Reading an antibody interface with a HicA family toxin

The most distinctive residue at this site is a histidine at the end of a helix, next to a pair of strands and a glycine-rich loop. It belongs to our target, a bacterial HicA family toxin from a type II toxin-antitoxin system.

Target: MNRGDLERHLRKHGCQLAREGGRHSIGENTGNGKEAAVPRHNPVKRNTARSICNDLGIPVPPGF

Starting antibody Fv: VH: EVQLVESGGGLVQPGRSLKLSCLASGSTFSSYLMKWIRQAPGKGLEWVASIYPDGSRIYYADTVKGRFTISRDNARNTLYLQMTSLRSEDTALYYCAASGTTGDGSPKSFWGPGTVVTVSS VL: EIVLTQSPTTMAASPGEKVTLNCLASSSVQIVTWYQQKSGASPKLWIYGTDTLASGVPNRFSGSGSGTSYSLAISSMEAEDVATYYCLHYSGSGIWTFGAGTKLELK

Backbone model:
Amino acid sequence: MNRGDLERHLRKHGCQLAREGGRHSIGENTGNGKEAAVPRHNPVKRNTARSICNDLGIPVPPGF
Amino acid sequence: EVQLVESGGGLVQPGRSLKLSCLASGSTFSSYLMKWIRQAPGKGLEWVASIYPDGSRIYYADTVKGRFTISRDNARNTLYLQMTSLRSEDTALYYCAASGTTGDGSPKSFWGPGTVVTVSS
Amino acid sequence: EIVLTQSPTTMAASPGEKVTLNCLASSSVQIVTWYQQKSGASPKLWIYGTDTLASGVPNRFSGSGSGTSYSLAISSMEAEDVATYYCLHYSGSGIWTFGAGTKLELK
Repeated sequence: MNRGDLERHLRKHGCQLAREGGRHSIGENTGNGKEAAVPRHNPVKRNTARSICNDLGIPVPPGF
Repeated sequence: EVQLVESGGGLVQPGRSLKLSCLASGSTFSSYLMKWIRQAPGKGLEWVASIYPDGSRIYYADTVKGRFTISRDNARNTLYLQMTSLRSEDTALYYCAASGTTGDGSPKSFWGPGTVVTVSS
Repeated sequence: EIVLTQSPTTMAASPGEKVTLNCLASSSVQIVTWYQQKSGASPKLWIYGTDTLASGVPNRFSGSGSGTSYSLAISSMEAEDVATYYCLHYSGSGIWTFGAGTKLELK
């Protein structure tokens, strides 16, 4: 999955990238306070993207 | 769906204390990010404090730090706001608000009707 | 610390008119959320993630923006849209910042 598309999906569901780490950013769901590590590299593997969405409590992207 | 009902508001003199409660019903309270938001008469919304579902993260507006304490009792489905050293500028309608997501992942926001706090000589 | 400046403070629109309400952030933010508050009622979540309508919000509403400039638009004003609209930013440290609101009235 393109990382830019993942970021757009996160923002559309009320999440934002709050903190930066070495290999990951921290995504935060502003609606429920859940967090997930988001890889900084591109592309993001489909299973990783699915896990991020599940950890944040948002829908997986269409076609997953 | 959660329903929220605030209580504990009233008329108090400056410098006094007051404790607000917010009782939740209808859904699992422990999964919600809880907030107090106030609205002075004829004015806009002002965030006061937030507490995360497990109580581990707590945040306050600068205007209330050191005077107000937010807490939650997940076993009793209740949110609290202990207010001390009250000032006239704390006069407002105090809303309890819950944030969370539904089973479809959509964000949800639930608000009580509010409880009025008046700080006046 | 982020300050949200909403303009105009008050706006009146006739039925069928296009309405645009503005929210300017003091520095770049990632998303803006909008709340609607009708007189005598509690606020309702209206738009989240900048451009996603909350459940039950009519499709005549839209949100847009990036960086420091955000807006809420109504393609065709209706009487039921009379309310005060607040933009909101979540700062990531649990700090919530509301704009001062725009009161939308029927002309």

Binder residues always carry VH or VL, and unprefixed residues are the target's. Numbering is sequential along each chain, not by an antibody scheme. All structures and outcomes here come from computational prediction, with no experiment behind them.

1. In this binder, VH p.Ser99Arg, VH p.Gly105Ala and VL p.Ile31Val together leave predicted binding about the same. In CDR-H3, VH Arg99 trades packing against Gly31 for a hydrogen bond to Thr30, and VH Ala105 has no lasting contact. VL Val31 keeps Arg11 but loses Gly14. The pose shifts, gains and losses perhaps cancel, and the starting Fv remains the current lead.

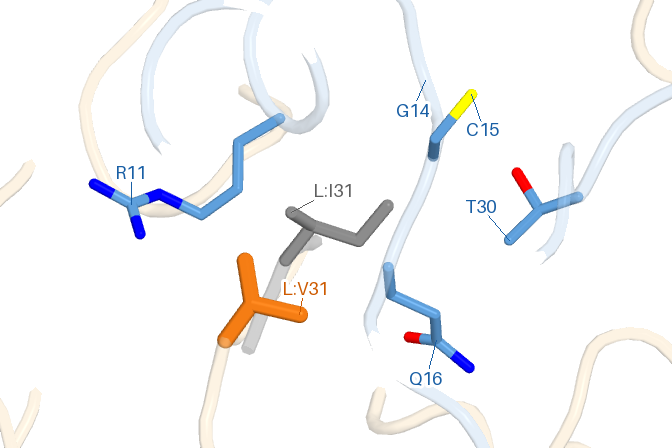
VL p.Ile31Val near Arg11 and Gly14, with the old side chain gray, the new one orange and target residues blue. The close-ups each come from a single predicted structure, whose polar contacts are dashed; the description keeps to bonds found in a majority of the models.

2. Per the model, VH p.Thr101Leu with VL p.Gln30Asn probably impairs recognition severely. In the current lead, VL Gln30 of CDR-L1 lies against Gln16 and hydrogen-bonds to the Leu17 backbone, while VH Thr101 grazes Asn29, Asn32 and Gly57. No reliable pose emerges, so neither replacement can be singled out.

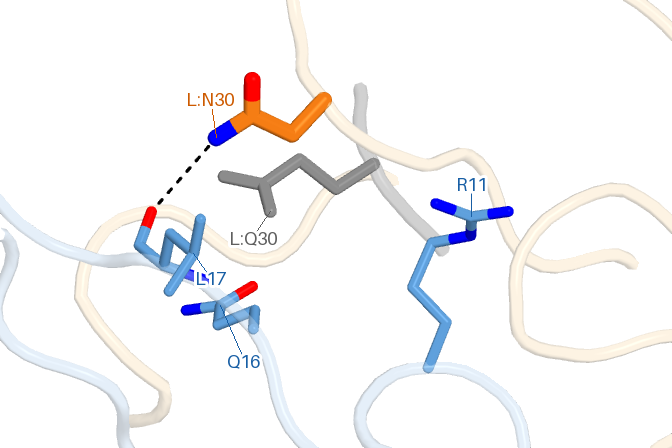
VL p.Gln30Asn beside Arg11, Gln16 and Leu17.

3. Per the run, VH p.Leu33Lys appears to compromise predicted binding badly. The original CDR-H1 leucine only brushes Thr30, and the variant cannot be placed with confidence. That faint contact explains little, though a charge may be hard to accommodate where a hydrophobic side chain fits.

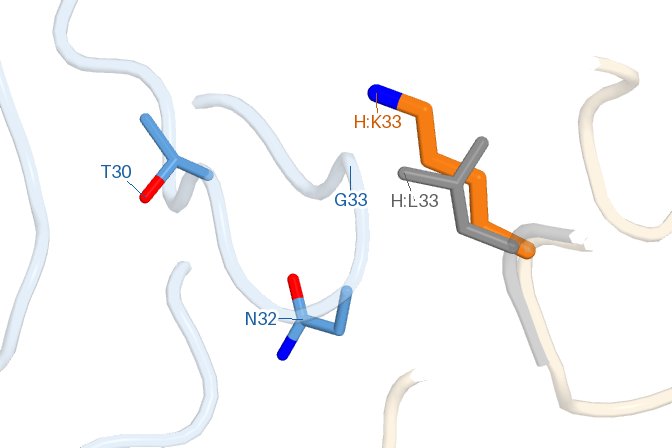
VH p.Leu33Lys overlaid on the earlier pose, near Thr30, Asn32 and Gly33.

4. In this binder, VH p.Ser99Tyr boosts predicted binding. Where serine meets only Gly31, the ring spans Gly14, Thr30 and Gly31, and that broader packing plausibly helps. The pose also moves, passing the backbone hydrogen bond with Gly31 from VH Gly100 to VH Leu33. This becomes the current lead.

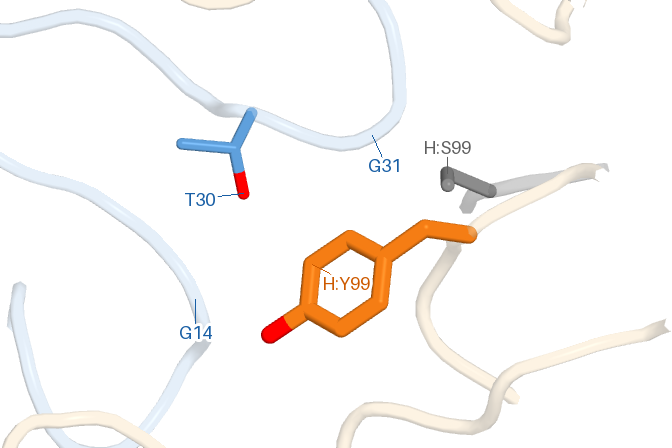
VH p.Ser99Tyr near Gly14, Thr30 and Gly31, with the old binder overlaid on the new pose.

5. Per the model, combining VH p.Arg57Glu, VH p.Ser106Arg and VL p.Tyr90Thr probably impairs recognition greatly. Beforehand, VH Arg57 in CDR-H2 forms a salt bridge with Glu35, VH Ser106 skims His13, and VL Tyr90 in CDR-L3 contacts Gln16 and Thr30. Putting an acid opposite Glu35 is a natural suspect, but there is no dependable pose to check.

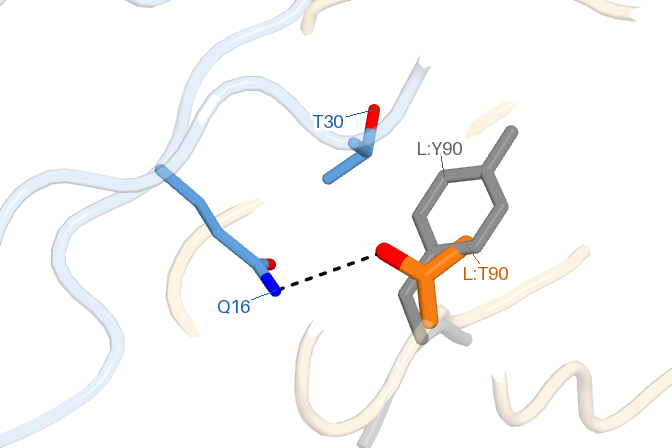
VL p.Tyr90Thr beside Gln16 and Thr30.

6. Per the run, VH p.Pro107Ile with VL p.Gln30Tyr appears to boost modelled binding. VH Ile107 keeps the proline's contact with His13 and adds Gly14. VL Tyr30 exchanges a hydrogen bond to the Leu17 backbone for one to the Glu7 backbone, and lies across Arg11, Gln16 and Leu17. Either could help, and both enter the current lead. Meanwhile, VH Tyr99 loses its packing against Gly14 and Gly31.

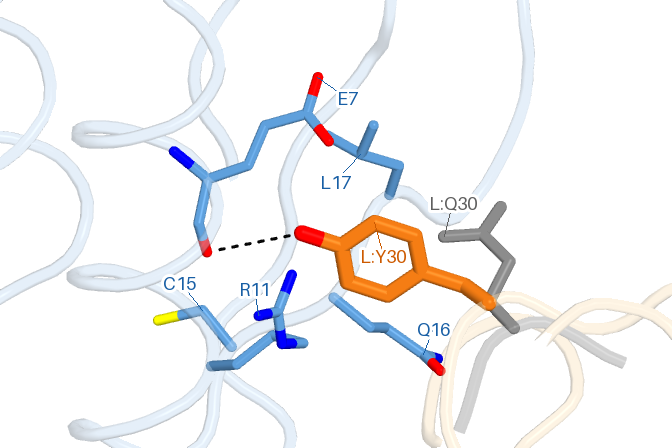
VL p.Gln30Tyr among Glu7, Arg11, Gln16 and Leu17.

7. In this binder, VH p.Tyr32Phe, VH p.Tyr52Glu and VL p.Gly92Phe together reduce predicted binding. VH Phe32 stays marginal, and VL Phe92 gains broad packing around Gln16, Ala18 and Glu28. In CDR-H2, however, VH Glu52 replaces a hydrogen bond to Glu28 with a nearby negative charge. That repulsion may outweigh the added packing.

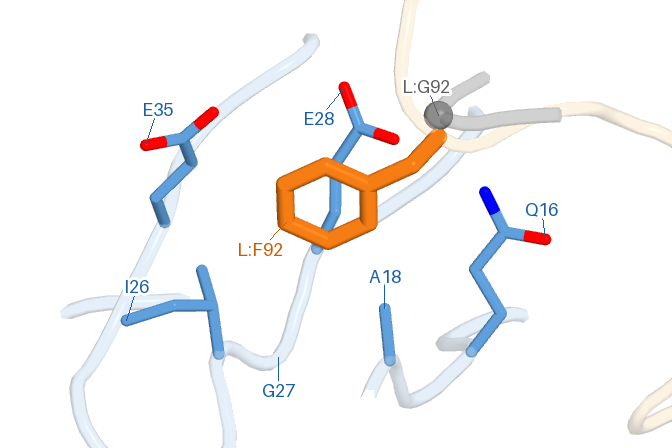
VL p.Gly92Phe near Gln16, Ala18, Ile26 and Glu28.

8. Per the model, the reversion VH p.Tyr99Ser probably enhances recognition. The ring by now rests only against Thr30, whereas serine hydrogen-bonds to the Gly31 backbone. Since design 4 favors the opposite swap, the preference seems to depend on the surroundings, which design 6 has altered. Serine is carried forward.

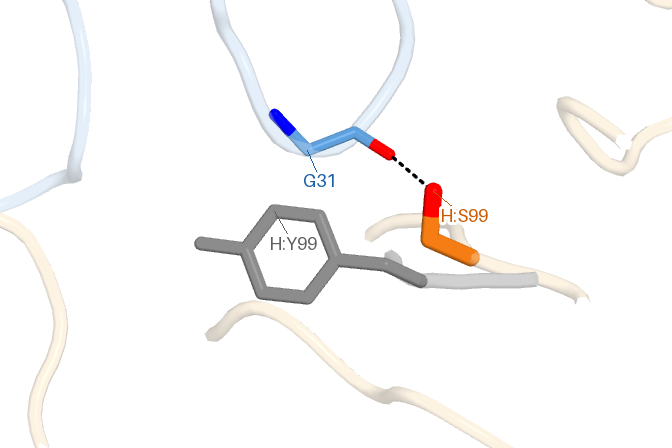
VH p.Tyr99Ser beside Gly31, with the old binder overlaid on the new pose.

9. Per the run, VH p.Gly100Ile with VL p.Ser91Asp appears to compromise predicted binding heavily. In the current lead, VH Gly100 pairs backbone to backbone with Gly31, and VL Ser91 sits at the fringe of Gln16 and Glu28. The variant has no trustworthy pose. A branched side chain might strain CDR-H3, or the aspartate might repel Glu28.

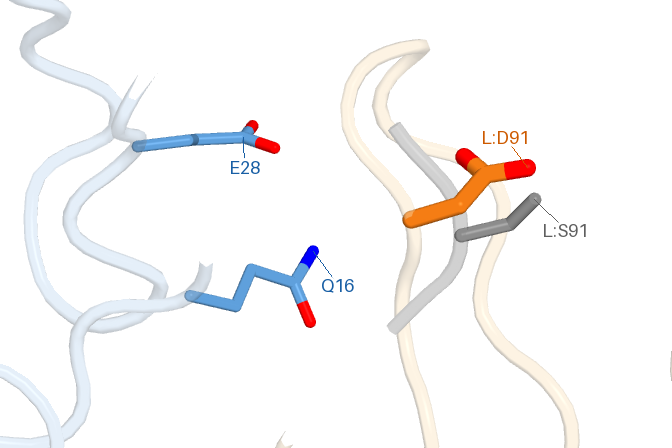
VL p.Ser91Asp overlaid on the earlier pose, near Gln16 and Glu28.

10. In this binder, VH p.Tyr52Arg, VL p.Tyr90His and VL p.Gly94Asp together boost computed binding. VH Arg52 turns the hydrogen bond with Glu28 into a salt bridge and also bonds to the Gly33 backbone. VL His90 preserves the contacts with Gln16 and Thr30, while VL Asp94 brings a like charge near Glu28. The arginine looks the likeliest contributor, though it is not tested alone. All three join the current lead.

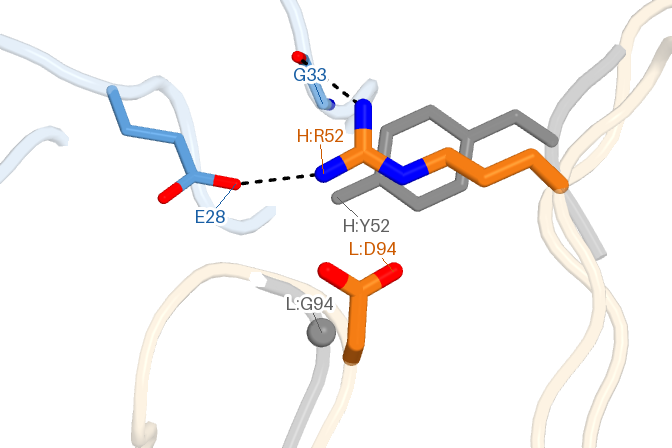
VH p.Tyr52Arg and VL p.Gly94Asp around Glu28 and Gly33.

11. Per the model, VL p.Tyr30Asn probably leaves recognition intact. Asparagine gives up Glu7 and Arg11 but still meets Gln16 and hydrogen-bonds to the Leu17 backbone. A small polar residue holding the strand can apparently substitute for the ring. The current lead keeps tyrosine.

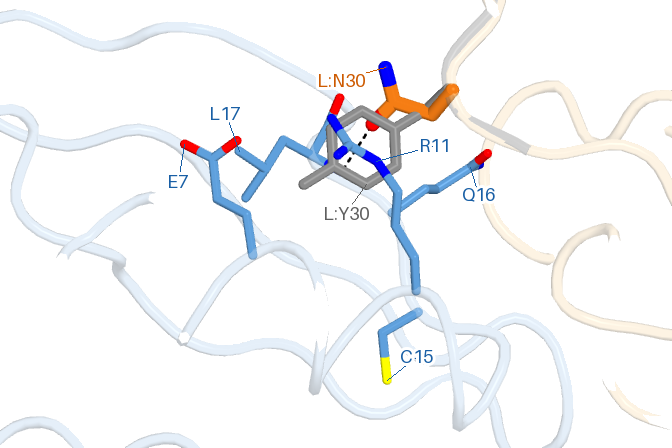
VL p.Tyr30Asn among Glu7, Arg11, Gln16 and Leu17.

12. Per the run, combining VH p.Ser99Leu, VH p.Gly105Tyr and VL p.Asp94Tyr appears to weaken predicted binding sharply. The hydroxyl of VH Ser99, a partner for Gly31, disappears, and bulky rings replace residues near His13 and Glu28. Crowding is possible, but without a credible pose the cause stays open.

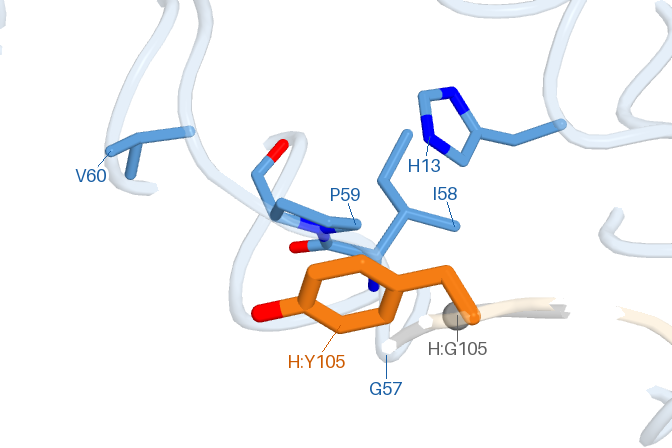
VH p.Gly105Tyr overlaid on the earlier pose, near His13, Gly57, Ile58 and Pro59.

13. In this binder, VH p.Gly100Leu does not appreciably alter predicted binding. The main-chain hydrogen bond with Gly31 survives, while neighboring VH Thr101 switches its hydrogen bond from Asn32 to Asn29. Glycine is retained but seems dispensable, so design 9 more likely suffers from VL Asp91 or from isoleucine branching close to the backbone.

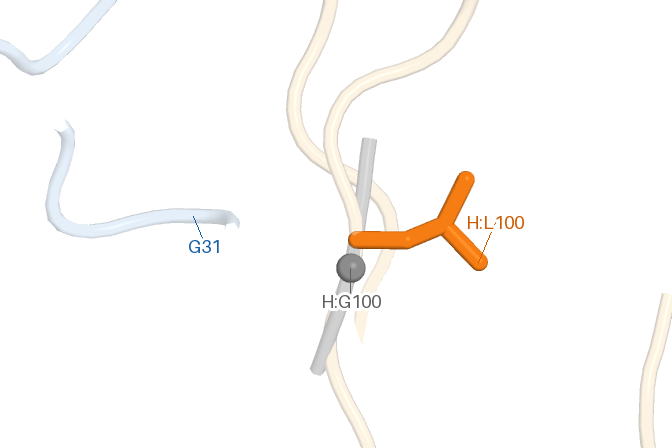
VH p.Gly100Leu beside Gly31.

14. Per the model, VL p.Tyr48Met with VL p.Ser93Phe probably impairs recognition severely. The framework residue VL Tyr48 leans against His13, a contact methionine fails to keep. VL Phe93 touches Glu28 and Gly33 but forfeits serine's hydrogen bonding to Glu28. Losing either the aromatic packing or the polar pairing could account for the drop.

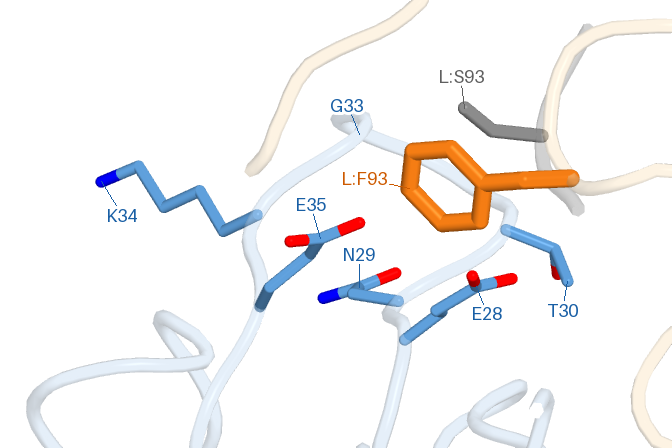
VL p.Ser93Phe near Glu28, Thr30 and Gly33.

15. Per the run, VL p.Tyr30Asn with VL p.Thr52Pro appears to compromise modelled binding badly. VL Asn30 behaves as in design 11, where it is neutral, which points to the proline in CDR-L2. VL Thr52 hydrogen-bonds to the Lys12 backbone, whereas proline merely rests against that residue. It has no donor to offer and may also distort the loop.

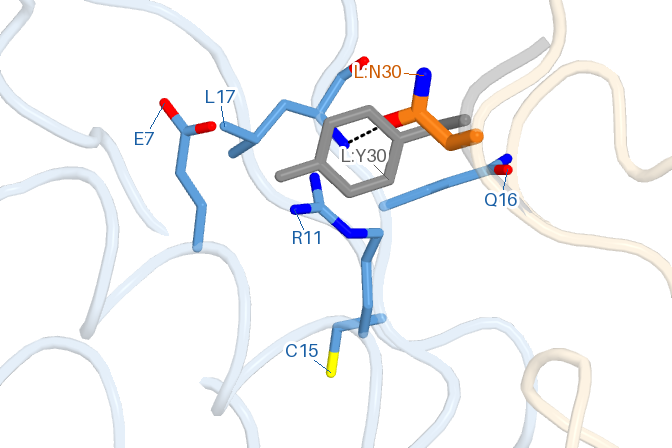
VL p.Tyr30Asn near Glu7, Arg11, Gln16 and Leu17.

16. In this binder, VH p.Arg52Ser leaves predicted binding roughly unchanged. Serine loses hold of Glu28 and Gly33, and VH Arg57 leaves Glu35 to bond with the Gly33 backbone. The contacts do not explain why this costs so little, and the result cautions against crediting design 10 to VH Arg52 alone. The current lead keeps arginine.

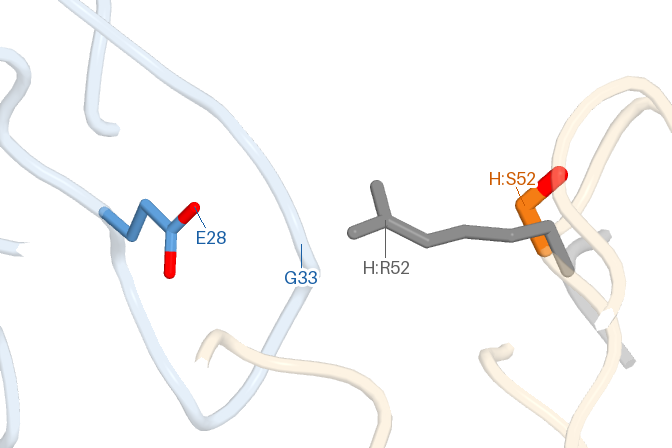
VH p.Arg52Ser beside Glu28 and Gly33.

17. Per the model, combining VH p.Leu33Ala, VH p.Ser99Asp and VH p.Gly103Arg probably impairs recognition greatly. VH Ala33 trades packing against Asn32 for a backbone bond with Gly31, VH Asp99 loses serine's bond to Gly31, and VH Arg103 finds no stable partner. VH Gly100 and VH Thr101 also lose their hold on Gly31, and the Glu35 salt bridge breaks, suggesting a wider rearrangement.

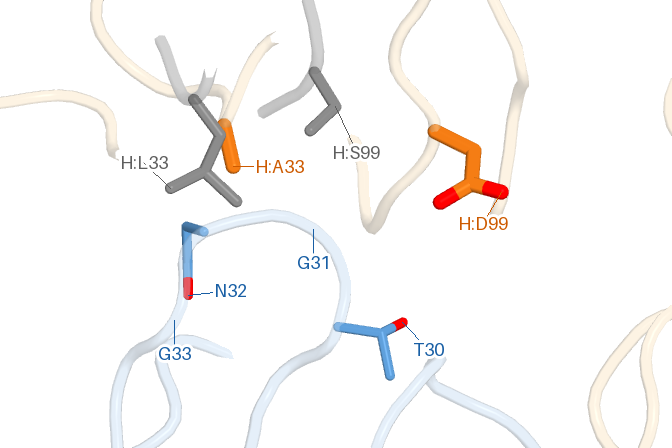
VH p.Leu33Ala and VH p.Ser99Asp along Thr30, Gly31, Asn32 and Gly33.

The best overall is design 10, which has a confidently modelled interface and is predicted to bind far better than the starting Fv. It carries VH p.Tyr52Arg, VH p.Pro107Ile, VL p.Gln30Tyr, VL p.Tyr90His and VL p.Gly94Asp.

Final sequence: VH: EVQLVESGGGLVQPGRSLKLSCLASGSTFSSYLMKWIRQAPGKGLEWVASIRPDGSRIYYADTVKGRFTISRDNARNTLYLQMTSLRSEDTALYYCAASGTTGDGSIKSFWGPGTVVTVSS VL: EIVLTQSPTTMAASPGEKVTLNCLASSSVYIVTWYQQKSGASPKLWIYGTDTLASGVPNRFSGSGSGTSYSLAISSMEAEDVATYYCLHHSGSDIWTFGAGTKLELK

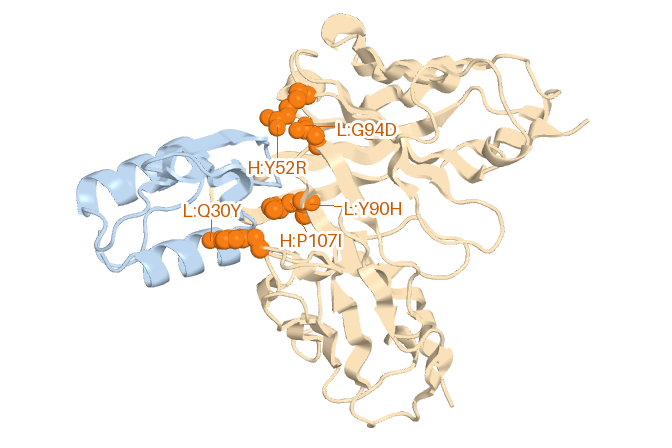
The final complex, with the target pale blue, the binder pale orange and side chains that differ from the start as orange spheres.

So what does this target want? At the loop from Thr30 to Gly33, the predictions favor backbone hydrogen bonds backed by close packing. In the final setting, that means a small hydroxyl side chain at VH 99, a main chain at VH 100 that can pair with Gly31 (glycine or leucine), and packing from VH Leu33, VH Thr101 and VH Ile107.

Along the helix and adjoining strand, they favor an aromatic ring at VL 48 against His13, a hydrogen bond donor at VL 52 for Lys12, and tyrosine or asparagine at VL 30, with VL His90 holding Gln16. Opposite Glu28 and Glu35, they favor donors or positive charge, as in VL Ser93, VH Arg57 and VH Arg52, although serine also serves at VH 52.

The clearest things to avoid are lysine at VH 33 and proline at VL 52. Acids at VH 52, VH 57, VH 99 or VL 91 and a bulky ring at VL 93 also look unfavorable, but each appears only alongside other replacements, and VL Asp94 suggests that an acid near Glu28 can be tolerated.